Student: The target is an Acinetobacter lysozyme: MYLKYMVSDLKKFEAAVNKVTVALNQNQFDALVSLTYNIGTGAFSDSTLLKKLNSGDYKGAAVQFDVWVKAGGKRMQGLVNRRALERKLFEKAV

The starting design is an antibody Fv: VH: EVKLLESGPGLVAPSESLSITCTISGFSLTRISVSWIRQPPGKGLEWLGVIRSSGRKRFNSLFKSRLSITRDNSKSQVFLEMDSLQTDDTAMYYCAKDFIFDMLAYWGQGTSVTVSS VL: EIVMTQSPKFMSTSIGDRVNITCKATQNVDMLLTWYQQKPGQSPQALIFLATSRITGVPARFTGSGSGTDFTLTINNVKSEDLADYFCLQTRSKPYTFGSGTKLEIK

Co-folded model of the target and the binder:
Amino acid sequence: MYLKYMVSDLKKFEAAVNKVTVALNQNQFDALVSLTYNIGTGAFSDSTLLKKLNSGDYKGAAVQFDVWVKAGGKRMQGLVNRRALERKLFEKAV
Amino acid sequence: EVKLLESGPGLVAPSESLSITCTISGFSLTRISVSWIRQPPGKGLEWLGVIRSSGRKRFNSLFKSRLSITRDNSKSQVFLEMDSLQTDDTAMYYCAKDFIFDMLAYWGQGTSVTVSS
Amino acid sequence: EIVMTQSPKFMSTSIGDRVNITCKATQNVDMLLTWYQQKPGQSPQALIFLATSRITGVPARFTGSGSGTDFTLTINNVKSEDLADYFCLQTRSKPYTFGSGTKLEIK
């Protein structure tokens, strides 16, 4: 039971990122999946990050990771740190 | 559904080589990284290495001189080869699909390898 | 290589208890730490990654905390199905290394 739900839910976040219309290397894919897992597929689909990315603006998309740092309206240092790790991964050469 | 399945020889004589095949379904190898891990009986887990979607490989330095990791995208298979086996190489061998930040999210059931004369 | 030291090695507990399992790294691993559960005869399964992020479907009674070198997995309201070995994994630096393990028994 528990394993079945876990496998299914991970695939949905990967599937959401698979809808990106520009090329992604594995680092970019993983960074986007990590972000989407945290903020949700709806928020990702509506994001400025996705708009910039689909227009080919990879650098502008990378900056947009830093926007997602609040929980309950408060800036959270843990989210700031996670976004920085995700952005660094997104920008990392393969 | 993502599945990984290890297939190996079961029994290997000392000084001989090990070959294990990981068959993956539910995902294209061109889009995933696959790691190899082993667990000696009653002991902890040891990370052996990874082959990335690009084909790039990394090995645990303790095993690097004896290991080879290769893949065949058309068969959806990844291969682990290890040379010069000794009895302390007896273990359960796993393949696993990496997820974000190289966490090992999807594990095969493992294949037991015993090194004995 | 980064050595991951877990404690305790063995813990016997009662249903409903709160259990803390710790991992300590010899070097900073940032938040790049994953907790695994391995039930008898099974392969490991991920519970928590990036130190605090629960895998979807993992019960909320499992929580992770810490960063840098000191990490804790907390199991609140222990249930009989929590009987397992628990391991941490750091993925900050290769070779990736697992913690030594904690065997949890239920009285």

How does it sit?

Tutor: Every structure and outcome here is computed, and none is measured. Numbering is sequential along each chain; antibody residues are marked heavy or light, and unmarked ones are the target's.

CDR-H3 lies against the target's helices: heavy Phe99 on Leu10, Glu14 and Val33, heavy Ile100 on Asp30, Val33 and Ser34, and heavy Phe101 on Leu85, Glu86 and Leu89. Heavy Lys97 forms a salt bridge with Glu14, while CDR-L2 meets Tyr37 and Arg82.

Student: What does heavy F27R + light L50Q do?

Tutor: It ranks lower. Heavy Arg27 turns packing against Glu14 into a salt bridge, and light Gln50 leaves Arg82 to hydrogen-bond with Asn38. But the pose shifts and heavy Phe99 loses Glu14 and Val33, so the polar additions may not repay the lost packing.

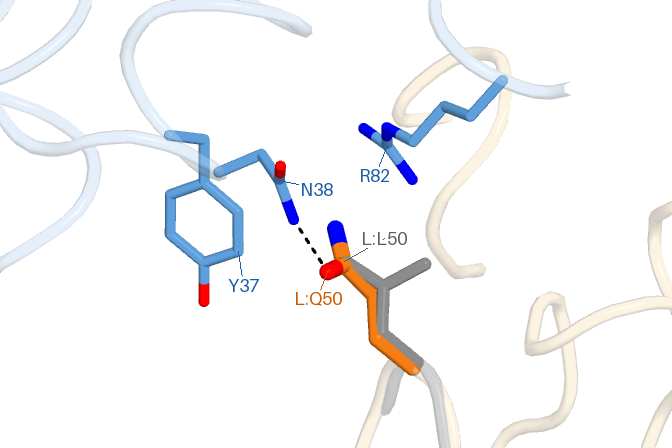
Light L50Q near Tyr37, Asn38 and Arg82, with the old side chain gray, the new one orange and target residues blue. Each close-up shows one of several predicted models, with close polar atoms joined by dashes; only those that persist from model to model count as bonds in the text.

Student: And heavy R56I + heavy F101L?

Tutor: That is a predicted loss. Heavy position 56, in CDR-H2, has no steady contact either way. Heavy Leu101 keeps only Leu89 as the pose moves, suggesting it cannot span the ring's patch.

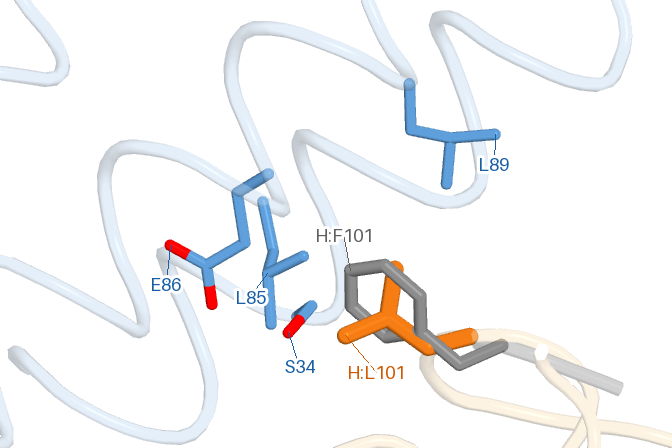
Heavy F101L beside Leu85, Glu86 and Leu89.

Student: How about heavy F27N + heavy F99H + light F49L?

Tutor: Expect a much weaker binder. Three phenylalanines go, which lay on Glu14, the Leu10 patch and Tyr37 respectively. No reliable pose emerges, so lost hydrophobic packing is only a plausible cause.

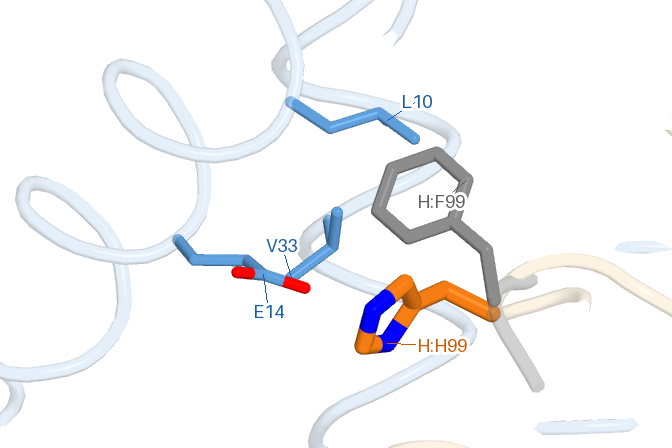
Heavy F99H with Leu10, Glu14 and Val33.

Student: Heavy R52Y + heavy F101V + light L50F?

Tutor: These are predicted to diminish binding sharply. Heavy Arg52 had no stable contact, heavy Val101 offers less reach toward Leu85 and Leu89, and light Phe50 adds bulk by Arg82. With the placement uncertain, none can be singled out.

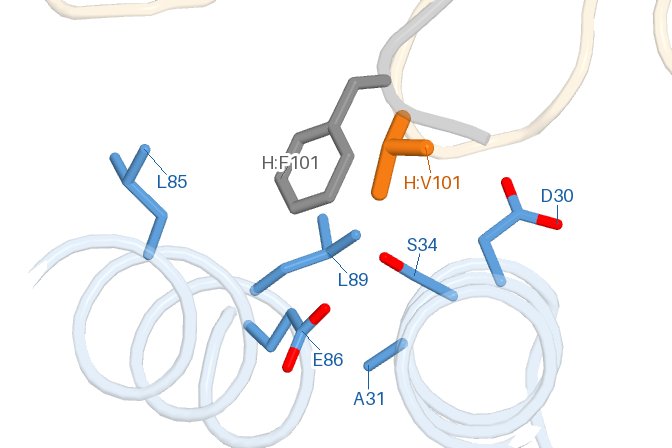
Heavy F101V near Leu85, Glu86 and Leu89.

Student: What about heavy F101Y + heavy Y106A + light S53G?

Tutor: It ranks far lower, with no dependable pose. The edits bring a hydroxyl to the leucine patch, remove heavy Tyr106's ring from Val7 and Leu10, and delete the light Ser53 hydroxyl that bonded to Arg82. Any could matter.

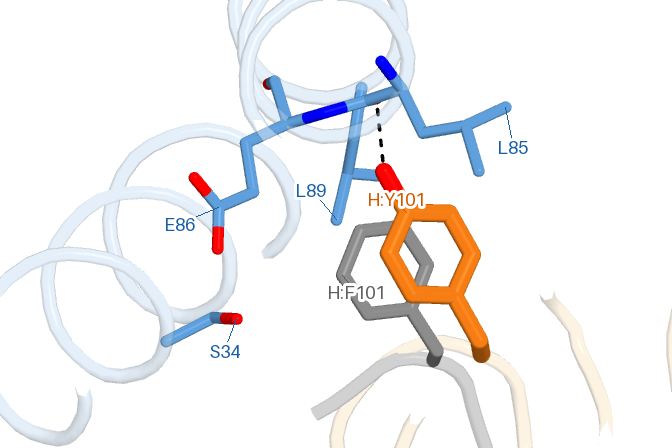
Heavy F101Y beside Leu85, Glu86 and Leu89.

Student: And heavy S33L + heavy R52Y + heavy S53N?

Tutor: A large predicted loss. Of these CDR-H1 and CDR-H2 residues, only heavy Ser53 had a steady contact, a hydrogen bond to Gln26. Larger replacements might crowd that spot, but the pose is too uncertain to tell.

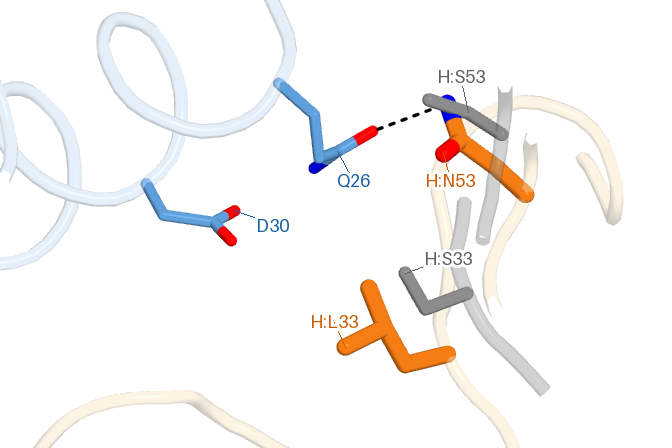
Heavy S53N and heavy S33L near Gln26 and Asp30.

Student: What happens with heavy I100V + light M31L?

Tutor: The pair is predicted to boost binding and becomes the working design. Heavy Val100 retains Asp30, Val33 and Ser34 with one carbon fewer. In CDR-L1, light Leu31 keeps methionine's packing on Arg82 and Leu85 and adds Asn81. Compact branched side chains may fit more snugly, though either edit could be responsible.

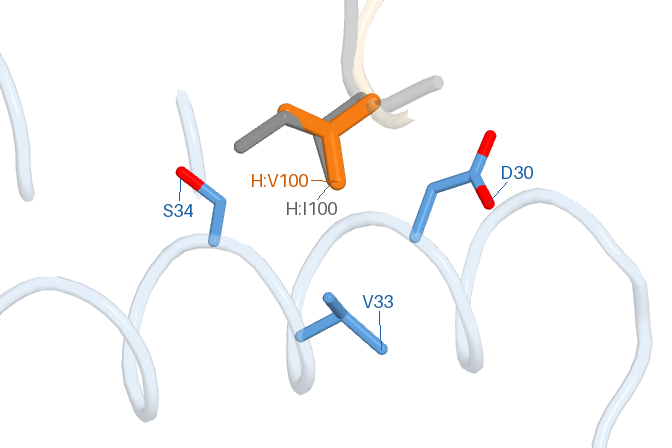
Heavy I100V against Asp30, Val33 and Ser34.

Student: From there, heavy F99Y + heavy V100F + light S93D?

Tutor: This is expected to be a weaker binder. Heavy Tyr99 hydrogen-bonds to Glu14 but gives up Tyr37, which the phenylalanine reaches in the working design. Heavy Lys97's salt bridge to Glu14 also disappears, perhaps displaced by the hydroxyl. Heavy Phe100 keeps valine's partners, and light position 93 still makes no lasting contact.

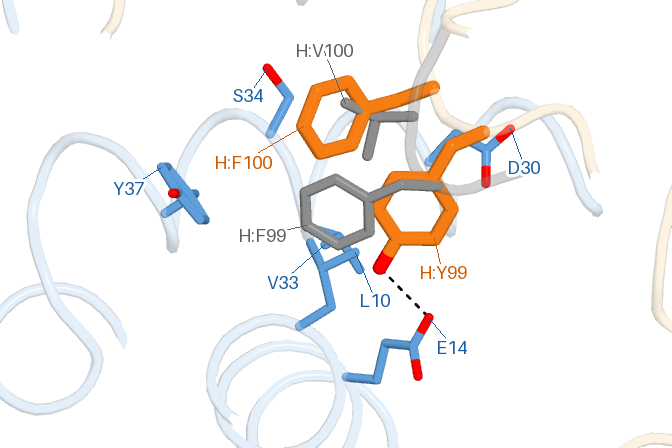
Heavy F99Y and heavy V100F among Leu10, Glu14, Asp30, Val33, Ser34 and Tyr37.

Student: Heavy V100I + heavy A105I?

Tutor: That ranks much lower. Heavy Ile100 loses Val33, heavy position 105 goes from grazing Val7 and Leu10 to grazing Leu3, and heavy Phe99 slips off Glu14. The added bulk may unsettle CDR-H3.

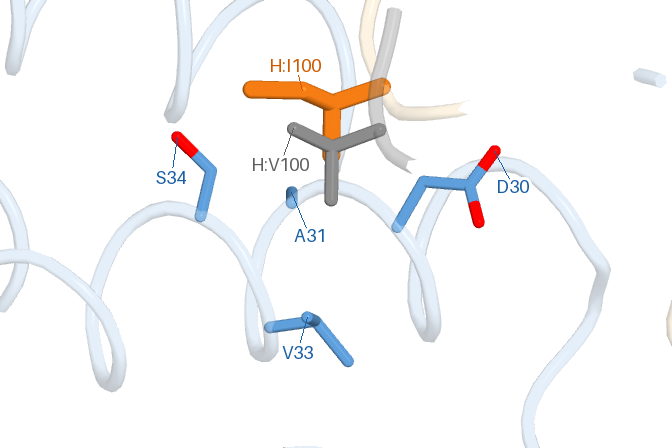
Heavy V100I beside Asp30, Val33 and Ser34.

Student: What of light F49L + light T56S?

Tutor: The predicted loss is large, and no pose is trustworthy. Light Phe49, a framework residue, rested on Tyr37; light Thr56 hydrogen-bonded to it and packed on Asp9. Serine keeps the hydroxyl, so the missing ring or methyl may be the cost.

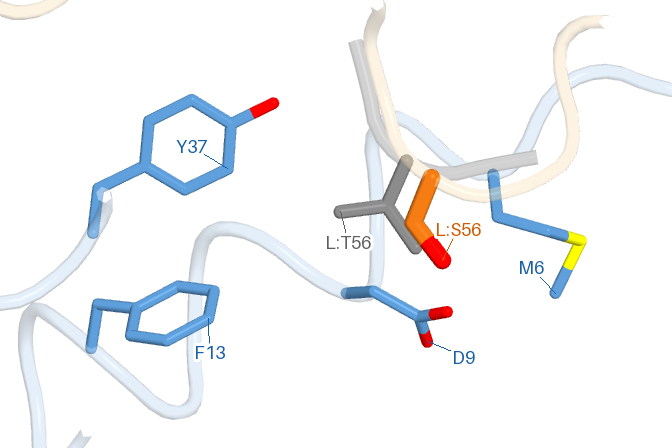
Light T56S near Met6, Asp9 and Tyr37.

Student: And heavy R56K + heavy F101I?

Tutor: They are predicted to diminish binding greatly, leaving the pose unresolved. Heavy Arg56 only brushed Val94, whereas heavy Phe101 covered Ser34, Leu85, Glu86 and Leu89. That makes the lost ring the likelier cause.

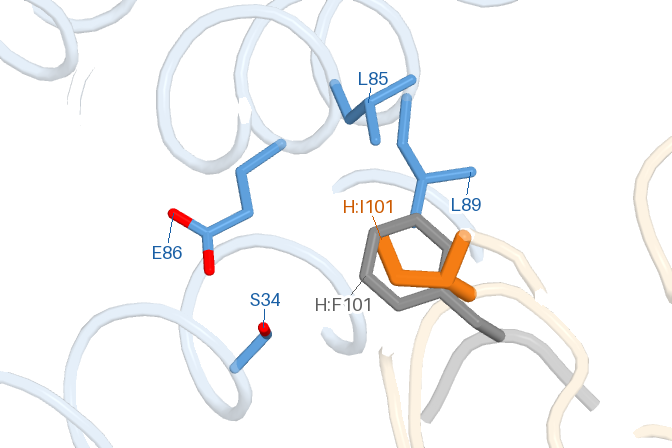
Heavy F101I with Ser34, Leu85, Glu86 and Leu89.

Student: Heavy I32L + heavy F99V + heavy F101M?

Tutor: This should be a far weaker binder, with no credible placement. Heavy Ile32 scarcely met Gln26, but both rings packed broadly. Their replacements remain hydrophobic, hinting that size and shape matter too.

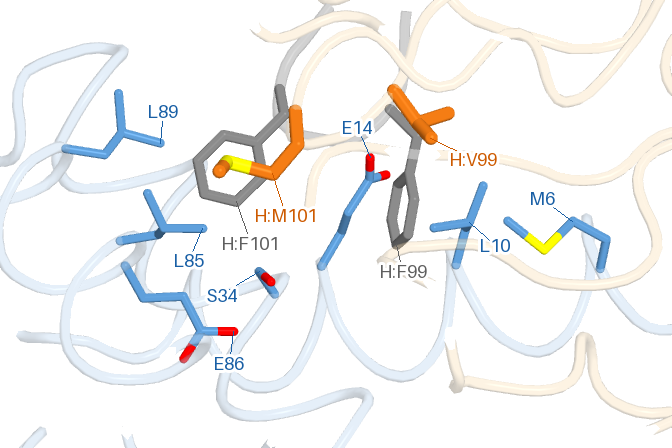
Heavy F101M and heavy F99V near Leu10, Glu14, Leu85 and Leu89.

Student: How does heavy R31F + heavy F99M + light L31S fare?

Tutor: It ranks far lower. Heavy Phe31 cannot make arginine's hydrogen bond to Asn18, heavy Met99 lacks the ring by Leu10 and Val33, and light Ser31 offers Leu85 little surface. Without a firm pose, their shares are unclear.

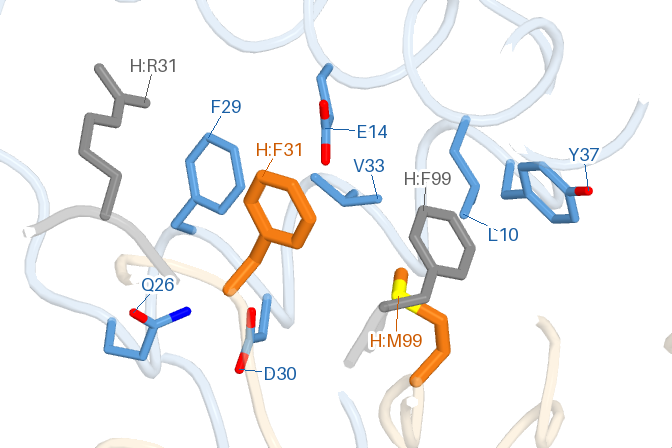
Heavy F99M and heavy R31F near Leu10, Glu14, Gln26 and Val33.

Student: What about heavy V100I + light S53D?

Tutor: It is a predicted loss. Light Asp53 trades a hydrogen bond to Arg82 for a salt bridge and touches Tyr37, while heavy Ile100 keeps valine's partners. Light Lys39 loses Tyr2 and light Ile55 loses Leu10, but the contacts do not clearly explain the result.

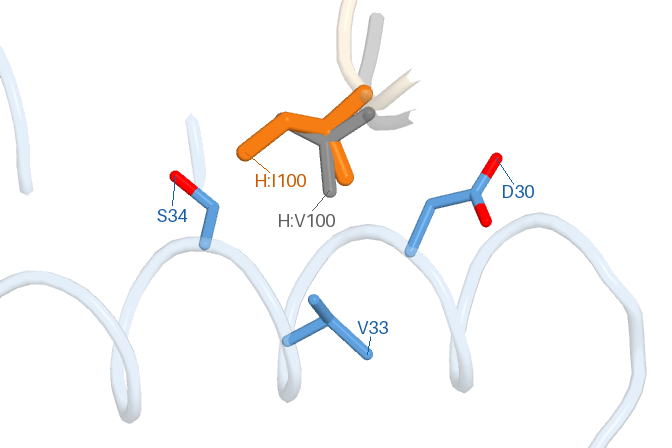
Heavy V100I against Asp30, Val33 and Ser34.

Student: And heavy L104M + light S53T + light K94N?

Tutor: A predicted gain, and all three are carried forward. Light Thr53 preserves the hydrogen bond to Arg82 and adds packing on Tyr37, plausibly through its methyl. Heavy position 104 and light position 94 have no steady target contact before or after, though they could help indirectly.

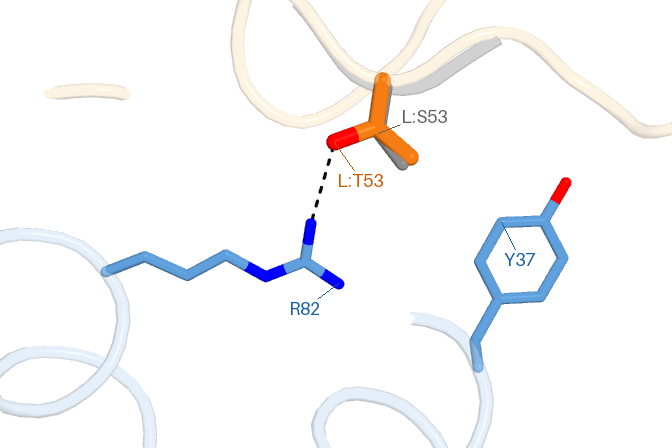
Light S53T with Tyr37 and Arg82.

Student: What does light L50Y + light R54W do?

Tutor: The pair ranks much lower. Light Leu50 packed on Arg82, and light Arg54 bonded to Tyr37 through its backbone. Two large rings might distort CDR-L2, but no convincing pose shows how.

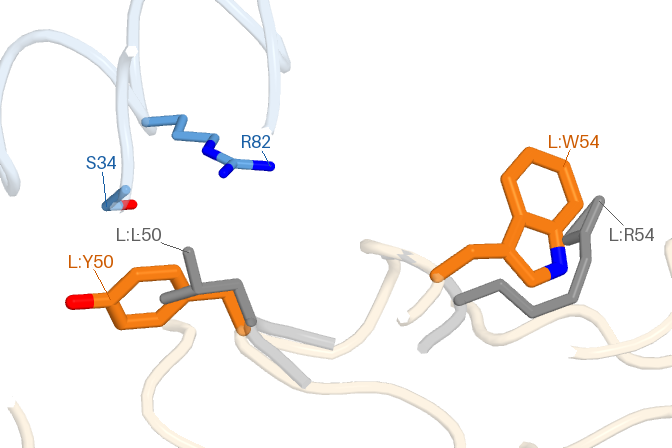
Light L50Y and light R54W near Ser34 and Arg82.

Student: Which design is best overall?

Tutor: The one with heavy I100V + heavy L104M + light M31L + light S53T + light K94N. Its modelled interface is confident, and it is expected to be a much stronger binder than the start. Its sequence is: VH: EVKLLESGPGLVAPSESLSITCTISGFSLTRISVSWIRQPPGKGLEWLGVIRSSGRKRFNSLFKSRLSITRDNSKSQVFLEMDSLQTDDTAMYYCAKDFVFDMMAYWGQGTSVTVSS VL: EIVMTQSPKFMSTSIGDRVNITCKATQNVDLLLTWYQQKPGQSPQALIFLATTRITGVPARFTGSGSGTDFTLTINNVKSEDLADYFCLQTRSNPYTFGSGTKLEIK

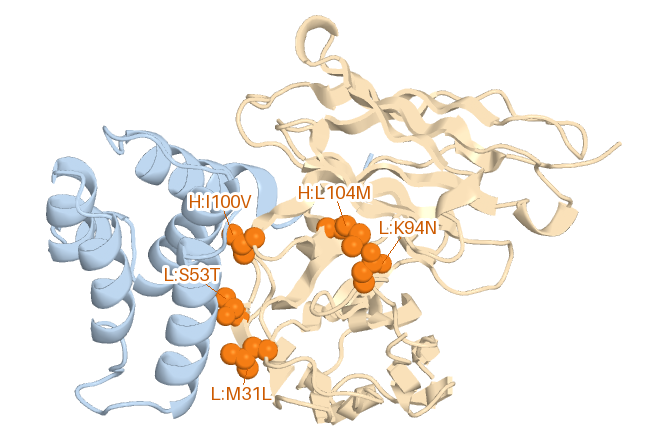
The final complex, with the target pale blue, the binder pale orange and side chains that differ from the start as orange spheres.

Student: So what does this target want?

Tutor: Edits came in groups, so individual preferences are inferences. The predictions favor phenylalanine at heavy 99, on Leu10, Val33 and Tyr37, and at heavy 101, on Leu85 and Leu89, with a compact valine between them. They favor light Leu31 and light Leu50 against Arg82, and light Phe49, light Thr53 and light Thr56 around Tyr37. Heavy Tyr106 covers Val7 and Leu10, while heavy Lys97, heavy Arg31 and heavy Ser53 supply polar links to Glu14, Asn18 and Gln26.

They disfavor replacing those rings, adding bulk at heavy 100 or large aromatics to CDR-L2, and gaining a salt bridge at the expense of existing packing.